# Side-chain swaps in a minibinder against a BlaI/MecI/CopY family regulator

The target is a BlaI/MecI/CopY family transcriptional regulator from an unclassified Anaerotignum, and the sequence used may be just one domain of it.

Target sequence: MNTGRLASSSEQKVLNVLLESDTKMTVKEVCKIIKEKDGIEWNVRTVSTFLVRLEEKKLVEHEKIGITNHYYPIVEGEAYKMKASKNFLKSYFNGSFTNMLSAFTDSGELTKEDVKELRDIIDKLK

The site is mostly helical and lies toward the target's C-terminus, where aromatic and aliphatic side chains mix with charged ones. The binder has 67 residues and meets the site with two helices joined by a loop.

Starting binder: MPRVRRLYRLVRKIRRALRRFLPRRARSPRERRRAMRDALAFVYILKRAARRLEAEEERRRRRRRRR

Folding the sequences together gives this model.
Amino acid sequence: MNTGRLASSSEQKVLNVLLESDTKMTVKEVCKIIKEKDGIEWNVRTVSTFLVRLEEKKLVEHEKIGITNHYYPIVEGEAYKMKASKNFLKSYFNGSFTNMLSAFTDSGELTKEDVKELRDIIDKLK
Amino acid sequence: MPRVRRLYRLVRKIRRALRRFLPRRARSPRERRRAMRDALAFVYILKRAARRLEAEEERRRRRRRRR
Repeated sequence: MNTGRLASSSEQKVLNVLLESDTKMTVKEVCKIIKEKDGIEWNVRTVSTFLVRLEEKKLVEHEKIGITNHYYPIVEGEAYKMKASKNFLKSYFNGSFTNMLSAFTDSGELTKEDVKELRDIIDKLK
Repeated sequence: MPRVRRLYRLVRKIRRALRRFLPRRARSPRERRRAMRDALAFVYILKRAARRLEAEEERRRRRRRRR
């Protein structure tokens, strides 16, 4: 399957805001977050242009709610999901699935039998 | 098949554990949202593995019935 093209540096800033959001966002909301995060005061026209380019690259979609477009990322890509998974493990468990399983076993969330079964399955994925 | 059902149960256990774990480790509301999104991507990868295993077992059952 042919994926979309890479976002430019400026487009990536907009895309990252959407990726970090729990909800679909309007252009004004993206502008607000960009100012808060990066100190950049882009107007709505500029951000709208970046969102259109991201849609053309098939990295973002929108849904109309009332008269306003709400934007969200296309997160169906395998590479995106794998990268996010690795970032999670790196941030909290030193990049180690085993460390995560040990922590949850120590806390009682998983049994040792659960861990054994999960390791076998994860090994088959690689 | 017990193996596939156990995998789905394990994925749910991991999701529950992550929801208890992350609020205590994130230093800000923004960090918590990012961490949860990344953790859910990890859960997605595990669910995909469960679906692949289910498909493999269905293919094995079909081959056995055709003998």

All structures here are computed, and every effect comes from comparing predicted interfaces, with nothing measured. Each variant is built on the baseline, the best design so far, and judged against it. Swaps always refer to binder positions.

## A49M

Binder A49, in helix 2, rests against target L125. The binder is changed by A49M, and the predicted result is no net effect on binding. Methionine keeps L125 and also reaches I122, but the added hydrophobic contact apparently counts for little here. The baseline stays.

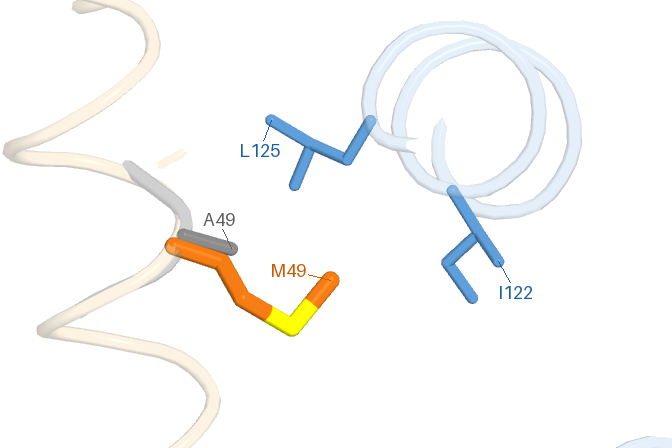
A49M beside target I122 and L125, with the old side chain in gray, the new one in orange and target residues in blue. In every panel, a dashed line is a polar contact in that particular model; the text goes by what most predictions agree on, which may be fewer bonds.

## I14D + R34H

Binder I14, in helix 1, packs against target L110 and L118, while R34 in helix 2 has no steady contact. The I14D + R34H variant is predicted to bind more weakly than the baseline. It finds no reliable pose. A carboxylate between leucines is a plausible cause, though neither swap is tested alone.

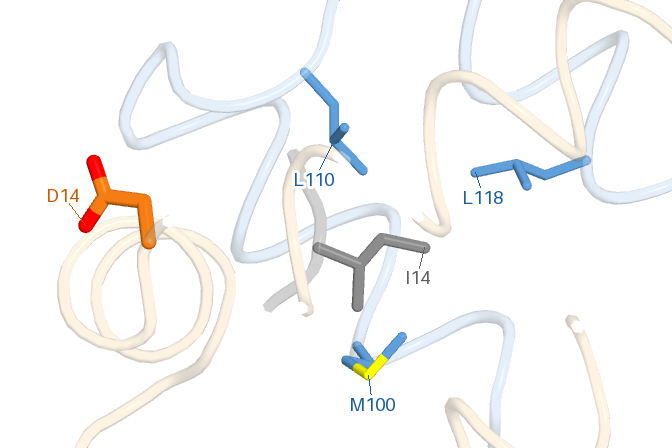
I14D overlaid on the earlier pose, near target M100, L110 and L118.

## R20K

In helix 1, binder R20 lies against target E109 and forms a salt bridge with it. Per the model, R20K probably leaves recognition of the target intact. Lysine keeps the bridge, suggesting that either positive side chain serves. Binder K13 and Y44 add packing with target D114 and E78, respectively, but the baseline is unchanged.

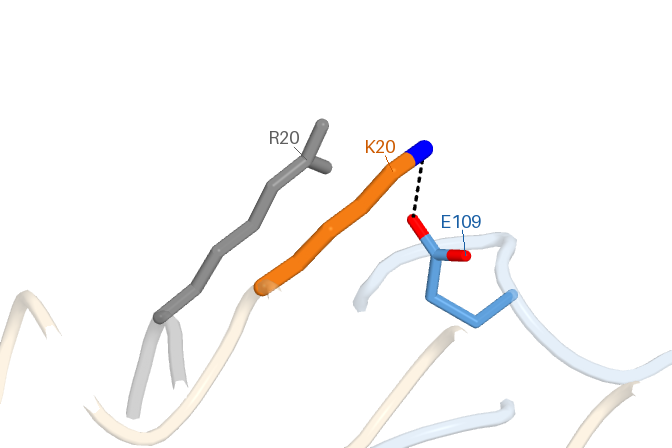
R20K beside target E109.

## I45V + R48Y

In helix 2, binder I45 touches target K81 and M82, and R48 makes a salt bridge with E78. The predicted binding call for I45V + R48Y is a loss. The model cannot place this variant with confidence. Valine shortens a packing side chain and tyrosine removes a charge partner, so either could be responsible.

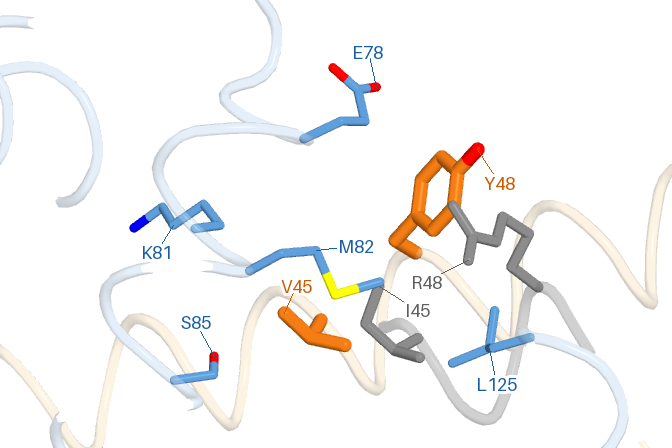
I45V + R48Y among target E78, K81, M82, S85 and L125.

## D38Y

Binder D38, in helix 2, sits against target A84 and F88. On the prediction, I'd call D38Y a loser for binding the target. No dependable pose emerges. The tyrosine ring may be too bulky for this spot, and the swap also removes a negative charge.

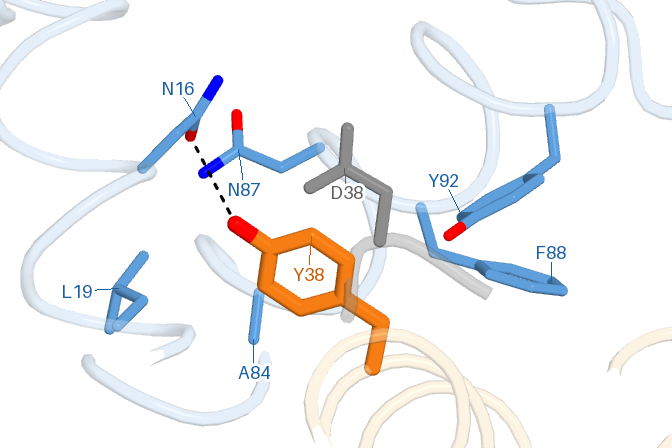
D38Y with nearby target residues, including A84, N87, F88 and Y92.

## L18R + F42A

Binder L18, in helix 1, packs against target F88 and F104. F42, in helix 2, touches S85, L89, F97 and M100, with a backbone hydrogen bond to S85. For L18R + F42A, modelled binding is weaker than the baseline's. The pose is uncertain. Putting a charge among aromatic rings and removing most of a hydrophobic side chain could each be costly.

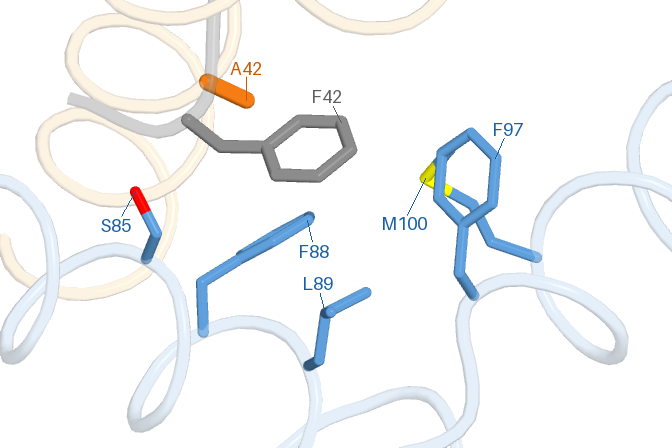
F42A overlaid on the earlier pose, with target S85, F88, L89, F97 and M100.

## F42V

Binder F42, which reaches from target S85 to L89, F97 and M100, is now changed alone, by F42V. What follows for binding is a predicted enhancement. Valine touches S85 and F88, while binder A41 gains target A84 and binder L46 gains F97. A smaller hydrophobic side chain may let helix 2 settle more closely. F42V enters the baseline.

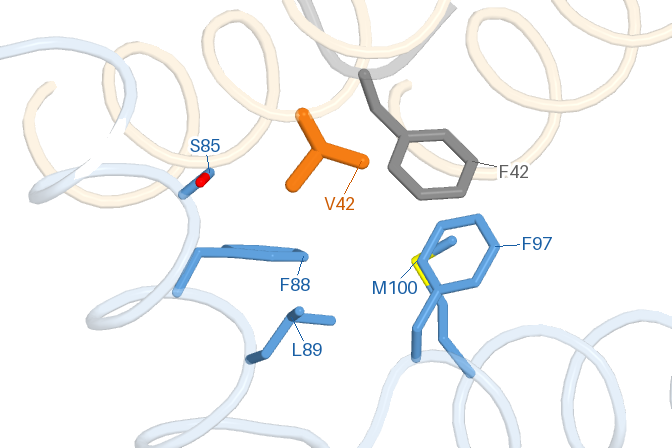
F42V amid target S85, F88, L89, F97 and M100.

## Y44I

In this baseline, binder Y44 in helix 2 hydrogen-bonds to target E78 and leans on K81. The Y44I variant is expected to bind far more weakly than the baseline. Its placement is unreliable. Isoleucine has neither a hydroxyl for the glutamate nor a flat ring for the lysine's chain, which likely explains the drop.

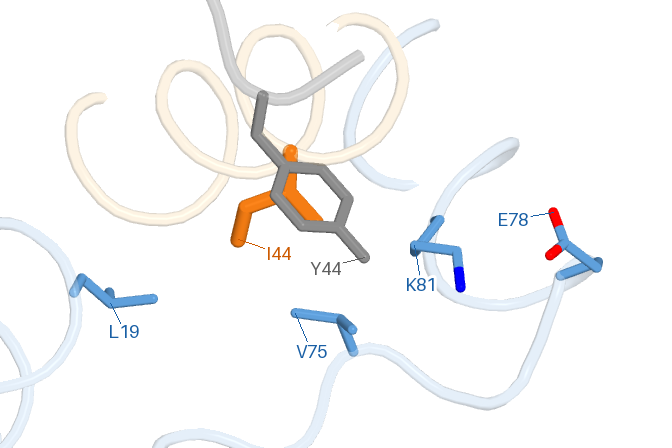
Y44I near target L19, V75, E78 and K81.

## I45D

Binder I45 now packs against target M82. Per the model, I45D probably impairs recognition of the target. Aspartate forms a hydrogen bond to S85 but gives up M82, and binder R3 comes near the like-charged target K124. The new polar bond seems a poor trade for hydrophobic packing, so isoleucine stays.

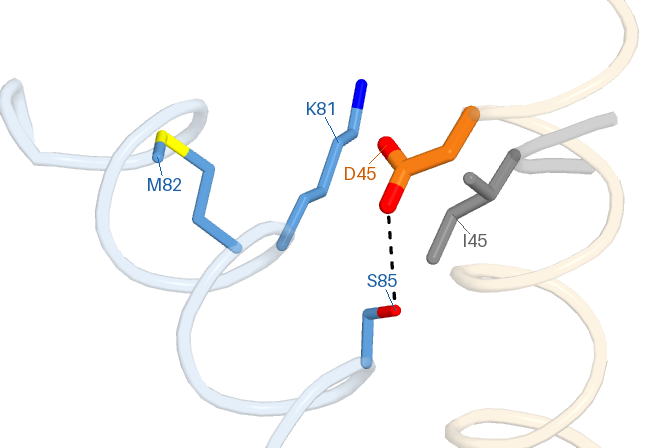
I45D with target K81, M82 and S85.

## V4A

Binder V4, early in helix 1, makes no steady contact with the target. The computed binding call for V4A is a gain. Alanine makes no contact either, but binder R9 gains a salt bridge to target E117, binder K13 packs against D114, and binder R3 lies near K124. The effect looks indirect, perhaps because alanine favors a helix more than valine does. V4A is carried forward.

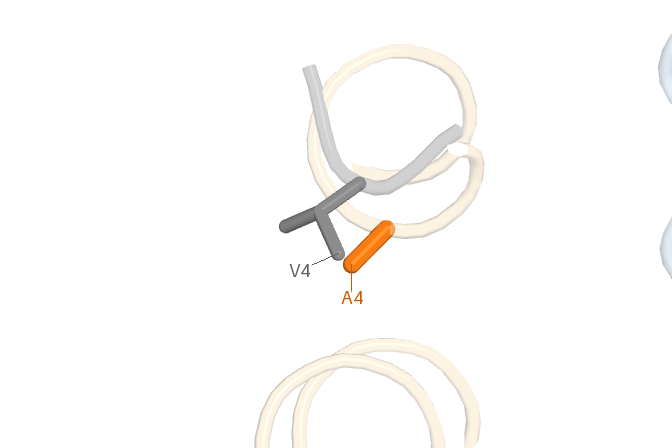
V4A, with the old binder overlaid on the new pose and no target residue close enough to draw.

## R3K + V42S

Binder R3, in helix 1, touches target I121 and sits near K124, while V42 rests on S85. Going by the model, I'd call R3K + V42S a heavy loser for binding. No trustworthy pose is found. Lysine preserves the charge, so a polar serine in a largely hydrophobic neighborhood is the likelier cause, but the pair cannot settle that.

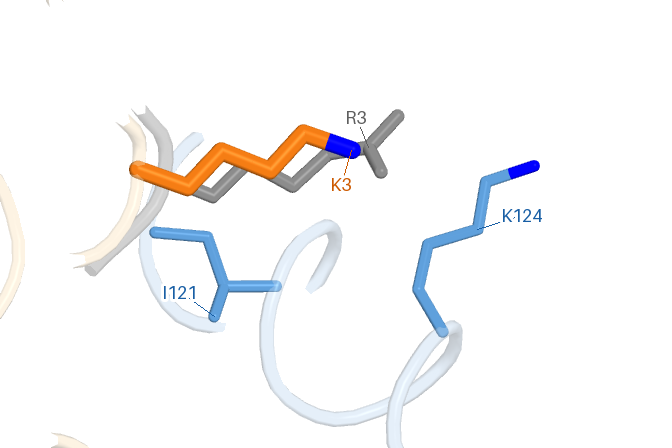
R3K overlaid on the earlier pose, beside target I121 and K124.

## D38S

Binder D38 still lies against target A84 and F88. With D38S, predicted binding is weaker than that of the baseline. Serine keeps F88 but no longer reaches A84. Since both a larger and a smaller residue fall short, aspartate's particular size or charge may matter.

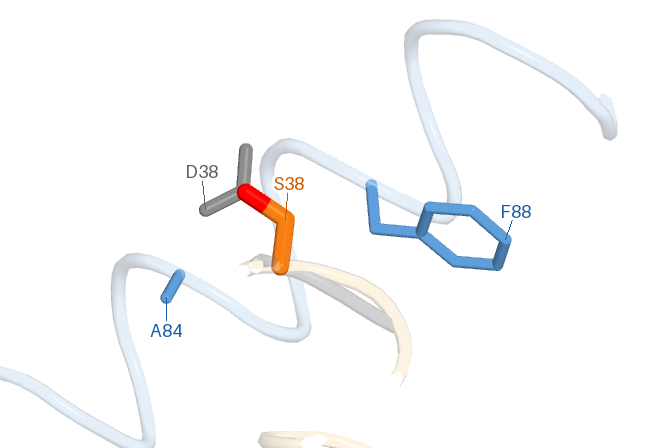
D38S beside target A84 and F88, with the old binder overlaid on the new pose.

## A17Q + I45R

Binder A17, in helix 1, nestles against target F104 and E109, and I45 touches K81 and M82. The binder is changed by A17Q + I45R, and a large impairment of binding is predicted. The model settles on no clear pose. Glutamine may crowd a tight spot, and arginine brings positive charge next to K81; their shares are unknown.

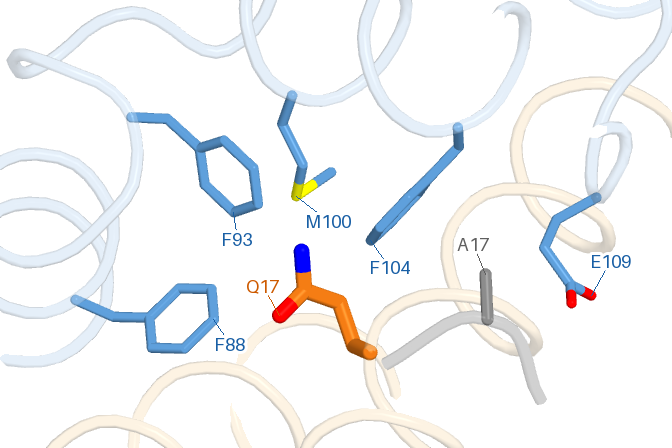
A17Q overlaid on the earlier pose, with target F88, F93, M100, F104 and E109.

## A39M

Binder A39, in helix 2, packs against target F88. The A39M variant is predicted to show far weaker binding than the baseline. It has no well-defined pose. Methionine generally suits aromatic neighbors, so the trouble is probably space: alanine may be what lets the helix approach this ring.

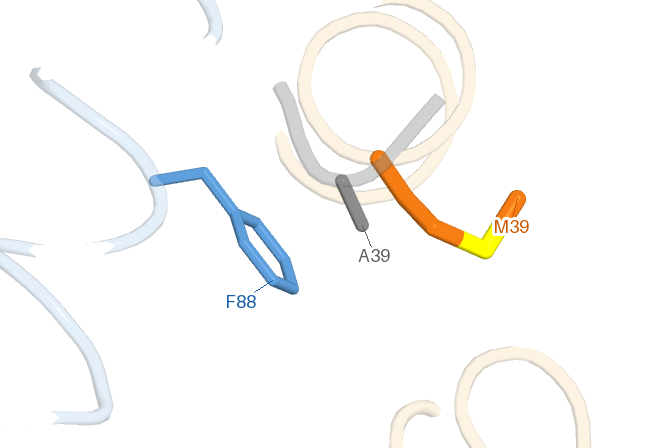
A39M beside target F88.

## R6N + A17M

In helix 1, binder R6 makes a salt bridge with target E117, and A17 touches F104 and E109. Per the model, R6N + A17M probably impairs recognition severely. Asparagine only grazes E117, and binder R9 loses its bridge to that residue too. Methionine keeps alanine's partners and adds L110, while binder K13 trades its packing on D114 for a hydrogen bond to the E109 backbone. Lost charge pairing, extra bulk at 17, or both may explain the result.

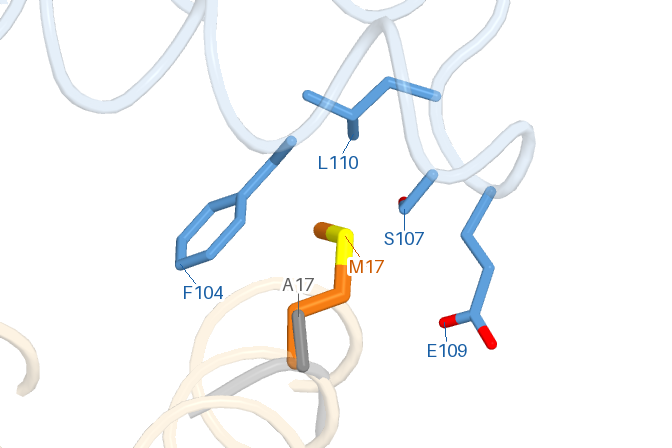
A17M with target F104, S107, E109 and L110, the old binder overlaid on the new pose.

## A26V + A49M

Binder A26, in the loop, has no steady contact, and A49 now only brushes target L125. The predicted binding call for A26V + A49M is a gain. Valine packs against target Y92, and methionine against I122 and L125, plausibly extending hydrophobic contact at separate ends of the site. A49M alone was neutral on an earlier baseline, but A26V is never isolated, so the credit stays with the pair. Both join the baseline.

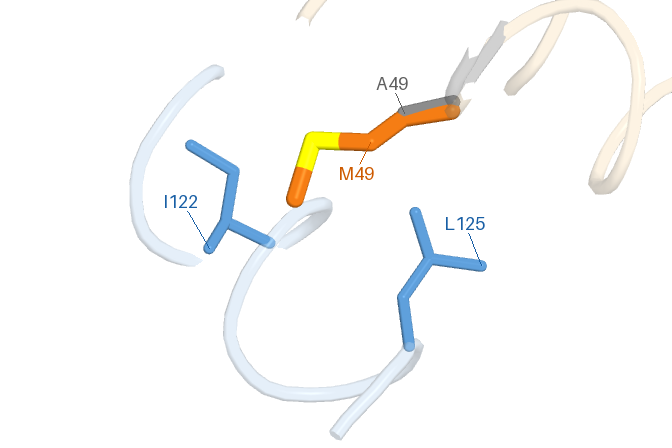
A49M beside target I122 and L125, with the old binder overlaid on the new pose.

## R30V

Binder R30, in helix 2, has no lasting contact with the target. From the prediction, I'd call R30V neutral for binding. Valine also stays clear of the target, which probably explains why so different a side chain is tolerated. The baseline keeps arginine.

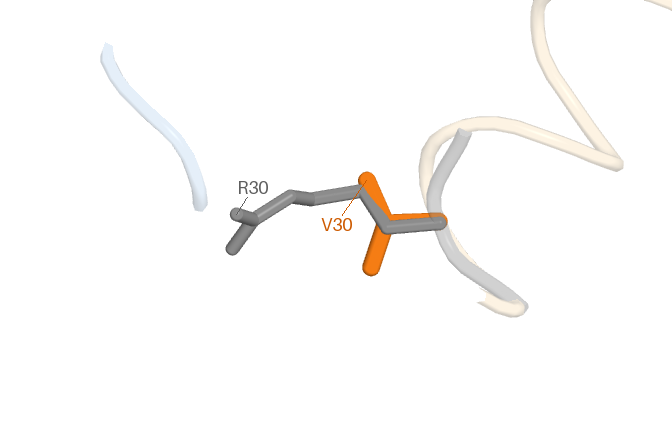
R30V, with the old binder overlaid on the new pose and no target residue within drawing range.

## D38I

Binder D38 remains against target A84 and F88. For the D38I variant, computed binding is far weaker than the baseline's. The pose shifts, with isoleucine touching F88, Y92, S96, F97 and M100. Binder L7 loses target I121 and binder R9 loses its bridge to E117, although I14 and R16 find new contacts. Aspartate may help hold a register that none of its replacements supports as well.

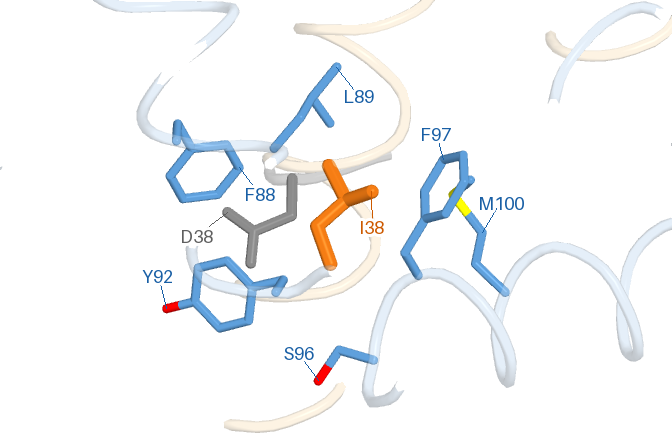
D38I among target F88, L89, Y92, S96, F97 and M100, with the old binder overlaid on the new pose.

## E56R

Binder E56, farther along helix 2, makes no steady target contact. The binder is changed by E56R, with no net effect predicted for binding. Arginine hydrogen-bonds to the backbone of target K124, but such a peripheral, probably exposed bond may be worth little. The swap is not kept.

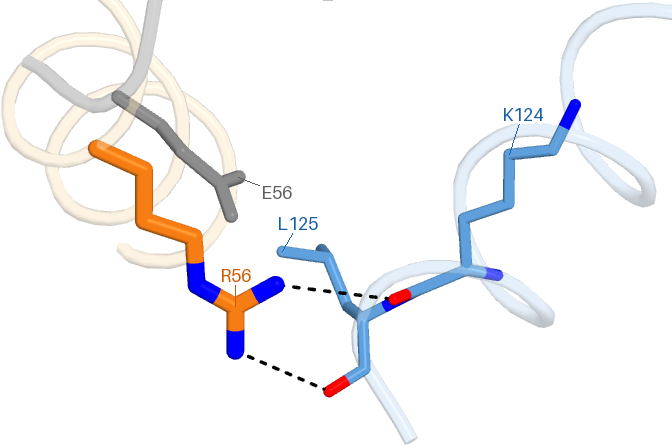
E56R near target K124 and L125.

## The final design

The best design is V4A + A26V + F42V + A49M. Its modelled interface is confident, and it is predicted to bind far better than the start.

Final binder: MPRARRLYRLVRKIRRALRRFLPRRVRSPRERRRAMRDALAVVYILKRMARRLEAEEERRRRRRRRR

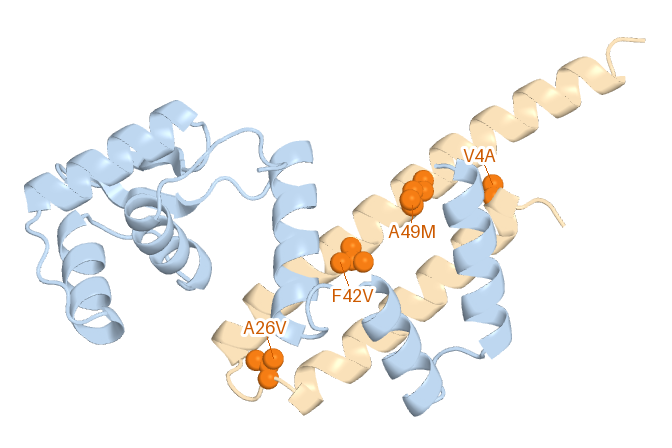
The final complex, with the target pale blue, the binder pale orange and the side chains that differ from the start as orange spheres.

## What this target wants from a binder

The predictions favor hydrophobic cover for the target's F88, Y92, F93 and F104, supplied by binder L18, F21, L22 and the loop's V26. Binder L7, L10 and I14 continue that surface over target I121, L118 and L110. Along helix 2, binder I45 meets target M82, L46 meets F97, and M49 meets I122 and L125. Several of these roles rest on modelled contacts alone.

Close approaches seem to need modest side chains: alanine at binder 39, valine over phenylalanine at 42, and probably alanine at 17, which is only changed in pairs. Position 38 does best with aspartate among the residues tried.

At the acidic edges, the models favor positive partners: binder R6, R9 and K13 for target D114 and E117, arginine or lysine at 20 for E109, and R48 for E78. Binder Y44 suits E78 and K81 with its hydroxyl and ring. Away from the target, alanine is preferred to valine at binder 4.

The predictions argue against bulk beside target F88, charged or polar swaps at hydrophobic positions such as binder 45, and giving up the pairing with E78 or E117. Extra contacts alone are a poor guide, since D38I spreads across more of the target yet is predicted to bind far worse.